Side-chain changes in a nanobody against a Haloferacales winged helix-turn-helix protein

A tryptophan in a loop near the N terminus is the most distinctive residue of the site considered here. It belongs to the target, a winged helix-turn-helix domain-containing protein from Haloferacales, and the binder is a nanobody (VHH). All structures and all effects on binding described here come from computation, and none from measurement.

Target sequence: MSETWDAAGYIASSRYRLAVCKLLARNGPDLPSRIAEELDLAQPHVSRALSELRERDIVELLVPESQQKGRLYGLTGDGQAALARLRGQAVNVEFVDESRFPHANLLDYLLDAHESELRLAISHHEDRTDVYLAADAAARTHDEESISSLVASLETDGCDGVESSVVGRTTFVVRGLEGATLVQLPTDCDEDVFLSLERGADVSVESFVENCQAHLSTEN

Starting nanobody sequence: EVQLVESGGGLVQPGGSLRLSCAASDYTSSIVGMGWYRQAPGKGREFVAAIFWGVYTTYADSVKGRFTISRDNSKNTVYLQMNSLRAEDTAVYYCAAVEEDGPDPSYWGQGTQVTVSS

The two are predicted to dock like this:
């Protein structure tokens, strides 16, 4: 039985401890100066967080204690397990510009052919969500919590949609919401792409979906 | 002074559901996490679930999949939805809150009794 506030809570109760752990989990072991640079944080905050995490055996120094330069820190096995017990509804939501969206060909198509209709595009994996906001949609004040809520409400329809040995698996879903038309395109079992279009957009759904799917397959 | 007030406890049959609420009076922006602990008769207090920054949740293994923690829009109230209740869930449930950078909860509620019995 864990202590009153286990390692997961200890990580999550400090924005610095949380940020350091998430970076180490994603990028692997690193130096305090490099971590500070990546997170755009003052190095004393990072060094304090590393010290606190080391006291709880959440991170470890991966070089001899006597080494004064190149002090490489990494998550311990207990640290990785503790971080994994933290569940965010919108895990690692990142708002990205068009150059950083994972499906560049799709987004280029959308911005060329459907710029006035596109509200946002989401590439959602279990542990990462990338969001492109079209310029007009940004005025509607989307944030991490609103994106997390939207994606959570939709996860029940991913790869587990209609399946039949005769007709096959679900390849897309379209939902008419009060403020938008939402198109869901499963790309594989661990990713869904969501496209939000202006309600009332003059778009033939099957043609739109076919074009989007064609542009998804060229990314690989 | 921050005070935590629990409600929603009661008697329920195995397999039933209850929803606990915890309201924080005099909420301060320094509170970054709120959650639930429980204490069965003759046992130590054990962690149940917590939510941090309104988005990050963690659960004890014994309740994962059955309990869901959430926070309301005012940010001063958390809920614990308890489904598929078992006799082992019988305990006094305590709300707890932690300030940023704190190692342990700084504030505790008085507790609310949950009894799962046929």
């Amino acid at each position: 039985m864990s202590e009153t506030w286990d390692a997961a809570g200890y990580i999550a109760s400090s924005r610095y401890r949380l940020a350091v752990c998430k970076l180490l989990a994603r990028n692997g072991p690193d130096l305090p100066s490099r971590i500070a640079e990546e997170l755009d944080l003052a190095q004393p905050h990072v060094s304090r967080a590393l010290s606190e995490l080391r006291e709880r055996d959440i991170v470890e120094l991966l070089v001899p204690e006597s080494q004064q330069k190149g002090r490489l820190y990494g998550l311990t096995g207990d640290g990785q397990a503790a971080l994994a017990r933290l569940r965010g509804q919108a895990v690692n939501v990142e708002f990205v510009d068009e150059s950083r969206f994972p499906h560049a060909n799709l987004l280029d198509y959308l911005l060329d052919a459907h710029e006035s209709e596109l509200r946002l595009a989401i590439s959602h994996h279990e542990d990462r969500t990338d969001v492109y906001l079209a310029a007009d949609a940004a005025a509607r004040t989307h944030d991490e919590e609103s994106i997390s809520s939207l994606v959570a409400s939709l996860e029940t329809d991913g790869c587990d949609g209609v399946e039949s040995s005769v007709v096959g698996r679900t390849t897309f879903v379209v939902r008419g919401l009060e403020g938008a038309t939402l198109v869901q395109l499963p790309t594989d079992c661990d990713e869904d792409v969501f496209l939000s279009l202006e309600r009332g957009a003059d778009v033939s759904v099957e043609s739109f979906v076919e074009n989007c799917q064609a542009h998804l397959s060229t990314e690989n | 002074e921050v005070q935590l007030v629990e409600s929603g406890g009661g008697l329920v049959q195995p397999g039933g559901s209850l929803r606990l609420s915890c309201a924080a009076s005099d909420y301060t922006s320094s509170i970054v996490g709120m959650g639930w602990y429980r204490q069965a008769p003759g046992k130590g207090r054990e962690f149940v679930a917590a939510i941090f920054w309104g988005v990050y949740t963690t659960y004890a293994d014994s309740v994962k999949g059955r309990f869901t923690i959430s926070r309301d829009n005012s940010k001063n109230t958390v809920y614990l939805q308890m489904n598929s209740l078992r006799a082992e869930d019988t305990a006094v449930y305590y709300c707890a809150a932690v300030e940023e950078d704190g190692p342990d909860p700084s504030y505790w509620g008085q507790g609310t009794q949950v009894t799962v019995s046929s």

Residues are numbered sequentially along each chain, without an antibody numbering scheme. In the starting model, target Trp5 is surrounded by the binder's framework residues Tyr37 and Phe47, its CDR2 residues Ala50 and Phe52, and its CDR3 residues Val98 and Pro105. CDR2 also lies against target residues Arg85 to Arg87, while CDR3 meets target Tyr10 and the stretch from Ser13 to Arg15. Each mutant is made from, and compared with, the parent sequence, meaning the best design up to that point.

The first mutant changes Ala50 to Ile and Tyr59 to Lys, both in CDR2, and the pair is predicted to be harmful. In the parent sequence, Ala50 rests against target Trp5 and Tyr59 only grazes target Arg85. The mutant cannot be placed reliably on the target. Isoleucine may crowd the tryptophan, or lysine may be repelled by the arginine, but the two effects cannot be separated.

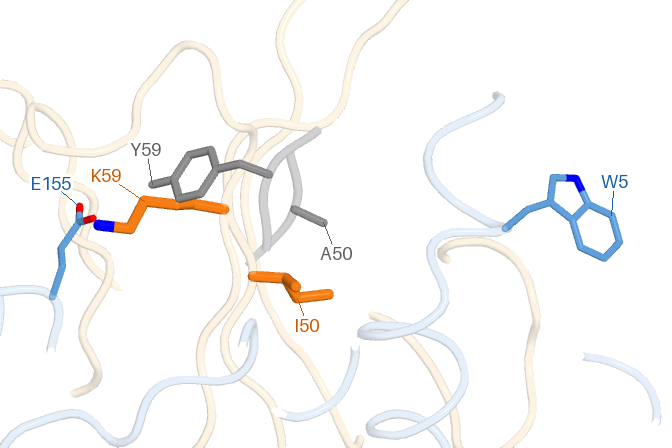
Ala50 to Ile and Tyr59 to Lys, with old side chains in gray, new ones in orange, and target Trp5 and Glu155 in blue. Here and below, any dashes link polar atoms that lie close in one sampled model; the description keeps to bonds found in a majority of the models.

Changing Tyr56 to Asp in CDR2 and Pro103 to Trp in CDR3 is also predicted to be harmful. Tyr56 lies against target Leu18 and hydrogen bonds to target Lys22, and Pro103 sits on target Tyr10. No dependable model of the new complex emerges. A carboxylate is plausibly a poor neighbor for leucine, and tryptophan may need more room than proline leaves.

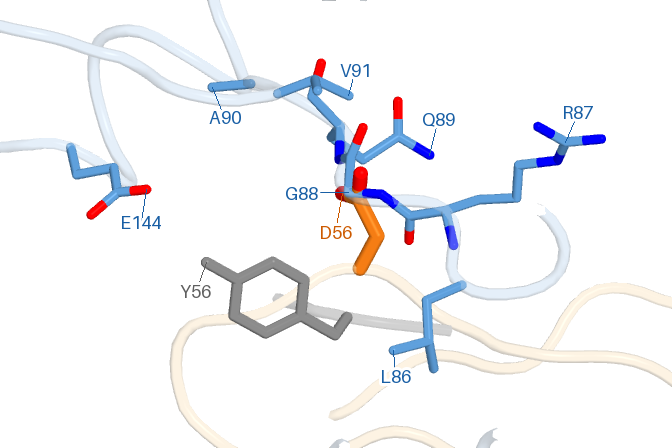
Tyr56 to Asp, superimposed on the parent's pose, with target residues Leu86 to Val91 and Glu144.

The combination of Tyr56 to Phe and Thr57 to Arg is predicted to do harm, so the starting design remains the parent sequence. Phenylalanine keeps the ring at position 56 but lacks the hydroxyl. Thr57 makes a main-chain hydrogen bond with the backbone of target Arg87, and an arginine there could bring like charges together. This remains a guess, because the mutant's placement is uncertain.

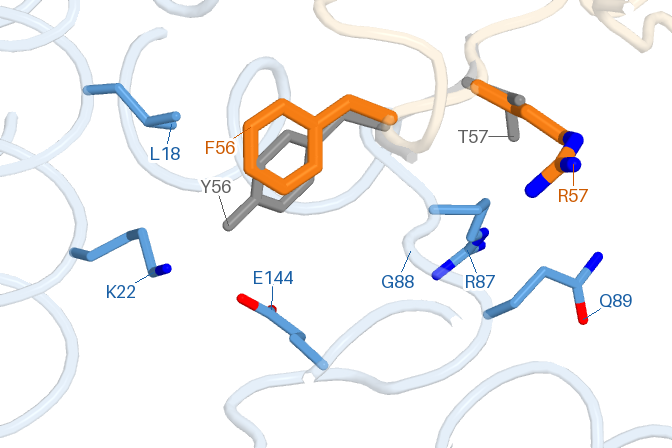
Tyr56 to Phe and Thr57 to Arg, overlaid on the parent's pose, with target residues including Leu18, Lys22 and Arg87.

Tyr56 to Ile, together with Pro103 to Val, is predicted to be helpful. Position 56 gives up target Leu18 and Lys22 and instead nestles against target Leu86, Gln89 and Ala90. Val103 keeps the contact with target Tyr10, and binder Arg71 gains a salt bridge to target Glu145. Moderately sized aliphatic side chains appear to suit these surfaces, although neither change is tested alone. Both are carried forward.

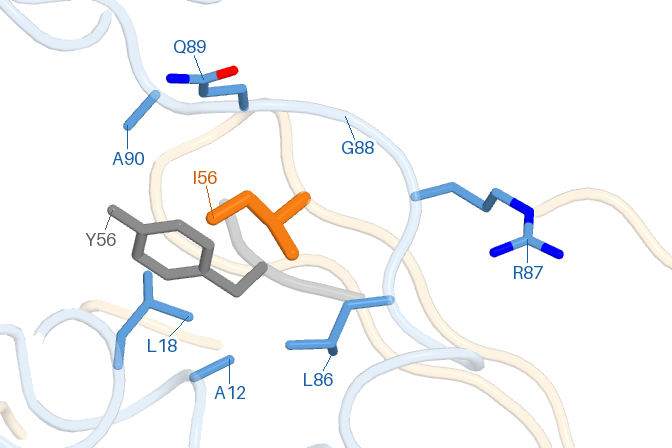
Tyr56 to Ile, with target Ala12, Leu18 and residues Leu86 to Ala90.

In the next mutant, Thr57 to Ile and Gly102 to Asn are together predicted to be harmful. Both original residues work through their backbones, Thr57 bonding to target Arg87 and Gly102, in CDR3, to target Ser13 and Arg17. Asparagine may fit poorly where the loop runs so close to the target, or threonine may be preferred at position 57. The modelled complex is too uncertain to decide, and neither change is kept.

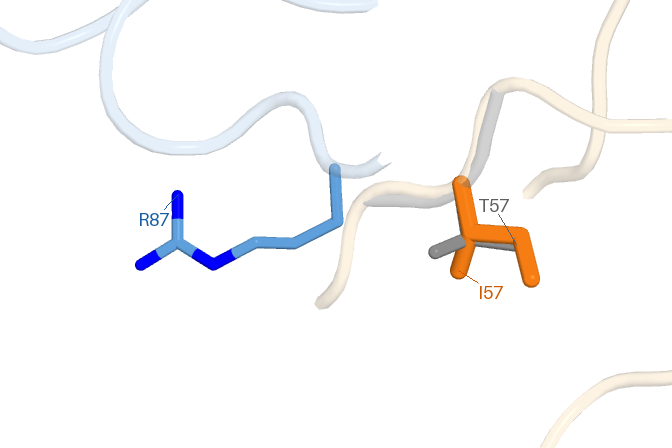
Thr57 to Ile, placed on the parent's pose, beside target Arg87.

A mutant combining Thr58 to Asn, Val98 to Ala and Gly102 to Ala is predicted to be helpful and becomes the parent sequence. Thr58 contacts target Ala8 and Leu86 and bonds to the backbone of target Arg85, whereas Asn58 hydrogen bonds to target Asp6 and Arg85, a role suited to an amide that can both donate and accept. Position 98 trades a marginal contact with target Ser13 for packing against target Trp5. Ala102 loses the glycine's hydrogen bonds and only brushes the target. The binder also shifts, so that its Tyr37 no longer lies against target Trp5 and its Lys64 sits near the like charge of target Arg85 instead of Arg87. No single change can be given the credit.

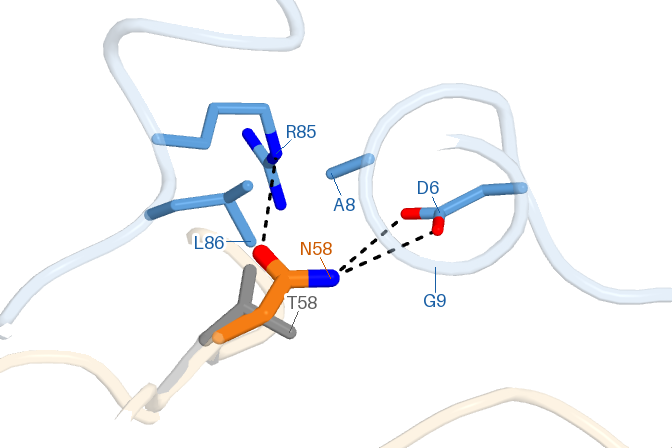
Thr58 to Asn, with the old binder superimposed on the new pose, among target Asp6, Ala8, Gly9, Arg85 and Leu86.

On its own, Asp104 to Ser in CDR3 is predicted to be helpful, and it is retained. Aspartate leans on target Thr4, while the smaller, neutral serine makes only glancing contact with target Glu3, Thr4 and Trp5. The binder moves, and its Tyr37 gains a hydrogen bond to the backbone of target Glu3. The benefit is probably indirect: removing a negative charge near that glutamate may let the framework settle against the target's N-terminal loop.

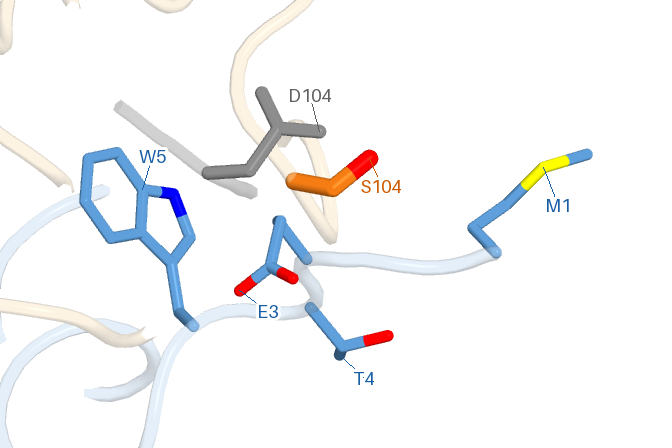
Asp104 to Ser, with target Met1, Glu3, Thr4 and Trp5.

Val32 to Gly in CDR1, Gly54 to Pro in CDR2 and the reversion of Ser104 to Asp are together predicted to be very harmful. Glycine loses the valine's contact with target Ser13, and position 54 has no consistent contact either way. Asp104 meets target Thr4, bonds to the backbone of target Trp5 and forms a salt bridge with target Arg56. However, the pose changes, and binder Tyr37, Trp53 and Glu100 lose their hydrogen bonds to the backbones of target Glu3, Ala12 and Arg15, respectively. The new contacts, salt bridge included, apparently do not make up for what is lost.

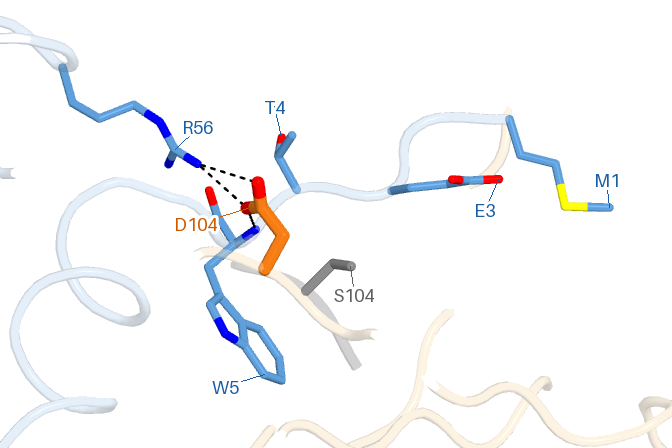
Ser104 to Asp, with target Met1, Glu3, Thr4, Trp5 and Arg56.

Considerable harm is also predicted for Ser29 to Lys, Val32 to Ala and Pro105 to Phe. Position 29, in CDR1, makes no lasting contact before or after. Ala32 scarcely reaches target Ser13, and Phe105 takes over the proline's contact with target Trp5. The binder shifts and gains CDR3 backbone bonds to target Arg17 and Arg56, but its Ala50 leaves target Trp5 and the bonds to the backbones of target Glu3 and Arg15 disappear. Less bulk at position 32 and more at 105 may tilt the binder out of place.

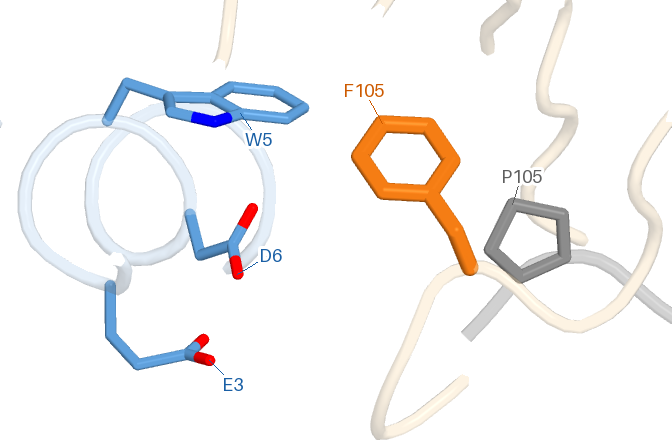
Pro105 to Phe, with target Glu3, Trp5 and Asp6.

Asn58 to Phe with Glu100 to Trp is predicted to be strongly harmful, again leaving the parent sequence as it is. Asn58 hydrogen bonds to target Asp6, and Glu100 in CDR3 holds target Arg15 through a salt bridge and a bond to its backbone. The mutant has no trustworthy pose. Phenylalanine cannot replace the amide's hydrogen bond, nor tryptophan the charge, so either loss could be responsible.

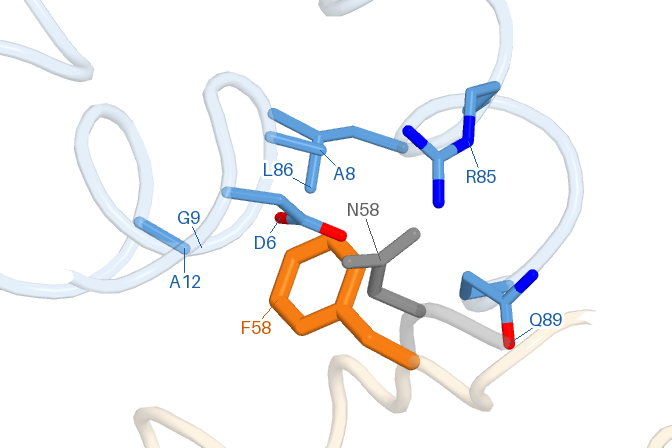
Asn58 to Phe, with target residues including Asp6, Ala8, Arg85 and Leu86.

The pairing of Val55 to Lys in CDR2 and Asp101 to Gly in CDR3 is predicted to be helpful, and both changes enter the parent sequence. Val55 has no stable partner, while the longer lysine reaches target Ala90. Gly101 gives up a hydrogen bond to target Ser14 but preserves the main-chain bonds to target Ser13 and Arg17. The gain may come from the added packing, from glycine's backbone freedom, or from a more positive binder facing a target that is acidic overall.

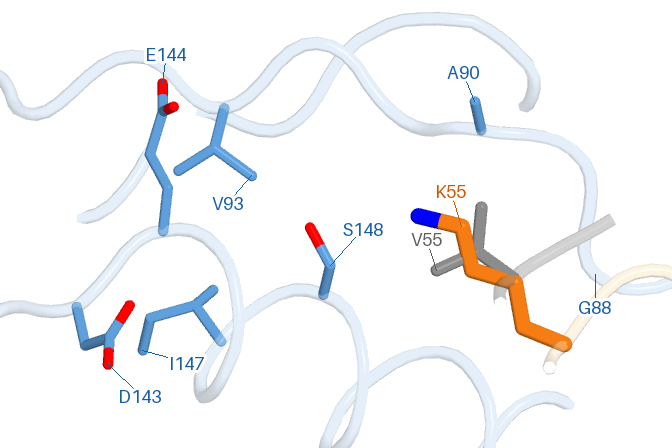
Val55 to Lys, with target residues including Gly88, Ala90, Asp143 and Glu144.

Changing Thr57 to Val and Val103 to Thr is predicted to be harmful. Each exchanges a hydroxyl and a methyl group, and each keeps its backbone pairing, position 57 with target Arg87 and position 103 with target Trp5. Val57 adds packing against target Arg87 and Gln89, but Thr103 no longer rests on target Tyr10. Binder Ile56 also loses target Gln89, and binder Tyr37 its bond to target Glu3. The tyrosine ring may favor a nonpolar partner, though position 57 could share the blame.

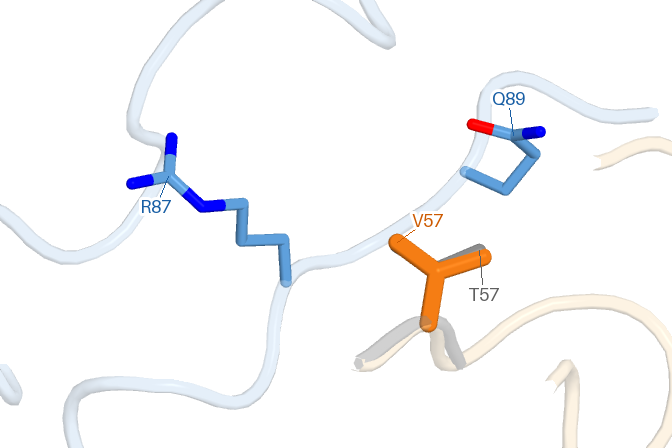
Thr57 to Val, with the old binder overlaid on the new pose, beside target Arg87 and Gln89.

For Tyr59 to Phe with Gly101 to Met, the predicted effect is very harmful. Phe59 keeps the backbone bond to target Arg85. Met101 stays paired with target Ser13 and touches target Ser14, but loses the bond to target Arg17. Farther away, binder Tyr37 loses its bond to target Glu3 and binder Ala50 parts from target Trp5. A long side chain at position 101 may disturb the seating of CDR3, although a role for the missing tyrosine hydroxyl is not excluded.

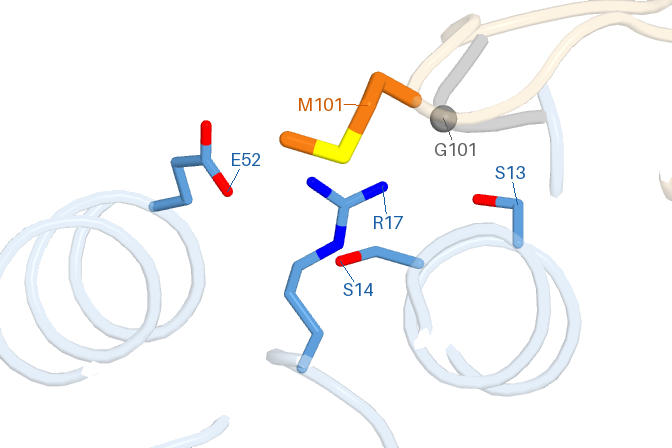
Gly101 to Met, with target Ser13, Ser14, Arg17 and Glu52.

Asn58 to Gln, Tyr59 to Phe and Ala102 to Ser are jointly predicted to be harmful. Gln58 still bonds to target Asp6 and adds contacts with target Ala8 and Gly9, while Ser102 adds hydrogen bonds to target Trp5 and Ser13. Against this, Phe59 loses the backbone bond to target Arg85, and binder Ala50 and Ile56 separate from target Trp5 and Gln89, respectively. With gains and losses so mixed, the contacts do not clearly explain the result.

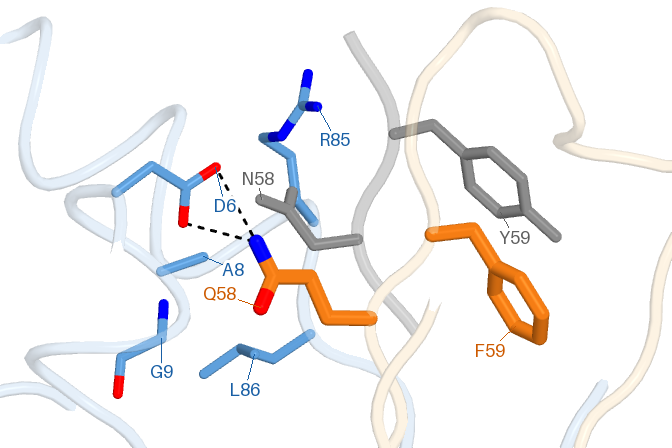
Asn58 to Gln and Tyr59 to Phe, with target Asp6, Ala8, Gly9, Arg85 and Leu86.

Thr57 to Ile combined with Pro105 to Arg is predicted to be severely harmful. Ile57 maintains the backbone pairing with target Arg87 and touches target Gln89. Pro105 lies against target Trp5, whereas Arg105 finds no regular partner. Binder Tyr37 moves from target Glu3 to target Trp5 and Asp6. Losing the compact proline ring beside the tryptophan is a plausible cause, but Ile57 also appears in an earlier unfavorable mutant and may contribute.

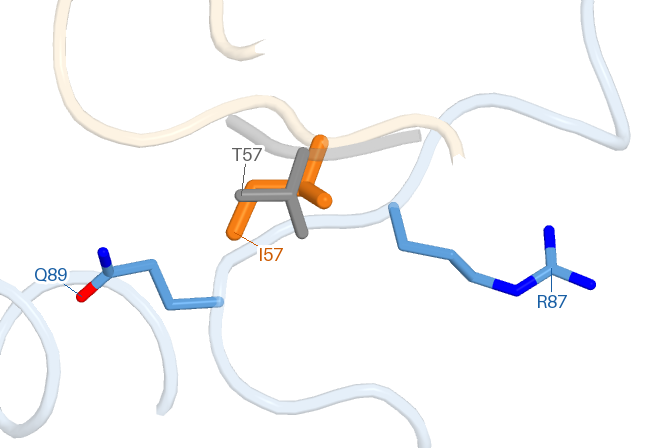
Thr57 to Ile, with the old binder superimposed on the new pose, beside target Arg87 and Gln89.

The best design overall is the mutant that introduces Lys55 and Gly101, which also inherits Ile56, Asn58, Ala98, Ala102, Val103 and Ser104. It is predicted to bind far better than the starting nanobody, and its interface is modelled with confidence.

Final nanobody sequence: EVQLVESGGGLVQPGGSLRLSCAASDYTSSIVGMGWYRQAPGKGREFVAAIFWGKITNYADSVKGRFTISRDNSKNTVYLQMNSLRAEDTAVYYCAAAEEGAVSPSYWGQGTQVTVSS

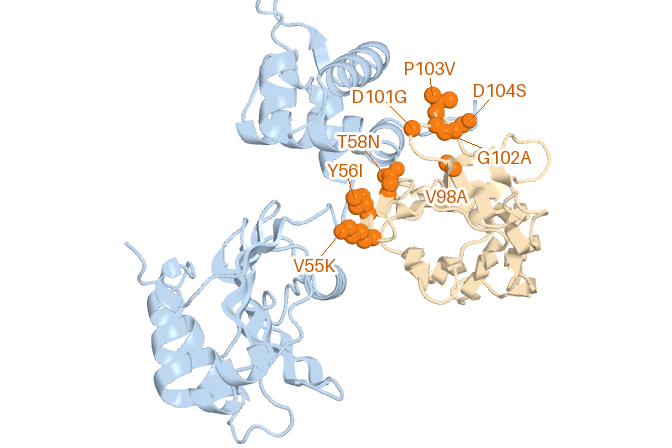
The whole final complex, with the target in pale blue, the binder in pale orange and the side chains that differ from the start as orange spheres.

The predictions favor a binder that encloses target Trp5 with the ring of Phe52 and with compact nonpolar residues, namely Ala50, Ala98 and Pro105. Around this core they favor aliphatic side chains, with Val32 on target Ser13, Val103 on target Tyr10 and Ile56 on the target loop beginning at Leu86, where binder Lys55 also reaches target Ala90. The preferred polar contacts join binder Asn58 to target Asp6 and binder Glu100 to target Arg15, supported by salt bridges from framework Arg45 to target Glu3 and from framework Asp61 to target Arg85. Much of the remaining interface uses the binder's main chain, at Thr57, Tyr59 and positions 101 to 103, and the favored CDR3 has small residues at 101, 102 and 104.

The predictions disfavor designs with bulky residues at binder positions 50, 101 or 105, aromatic replacements at 58 and 100, a shortened side chain at 32, aspartate at 104, or any of the tested substitutes for Thr57 and Tyr59. Only the change at 104 is tested in isolation, so the other preferences are inferred from combinations. Across the later mutants, added contacts tend not to pay off when binder Ala50 leaves target Trp5 or binder Tyr37 loses its hold on target Glu3.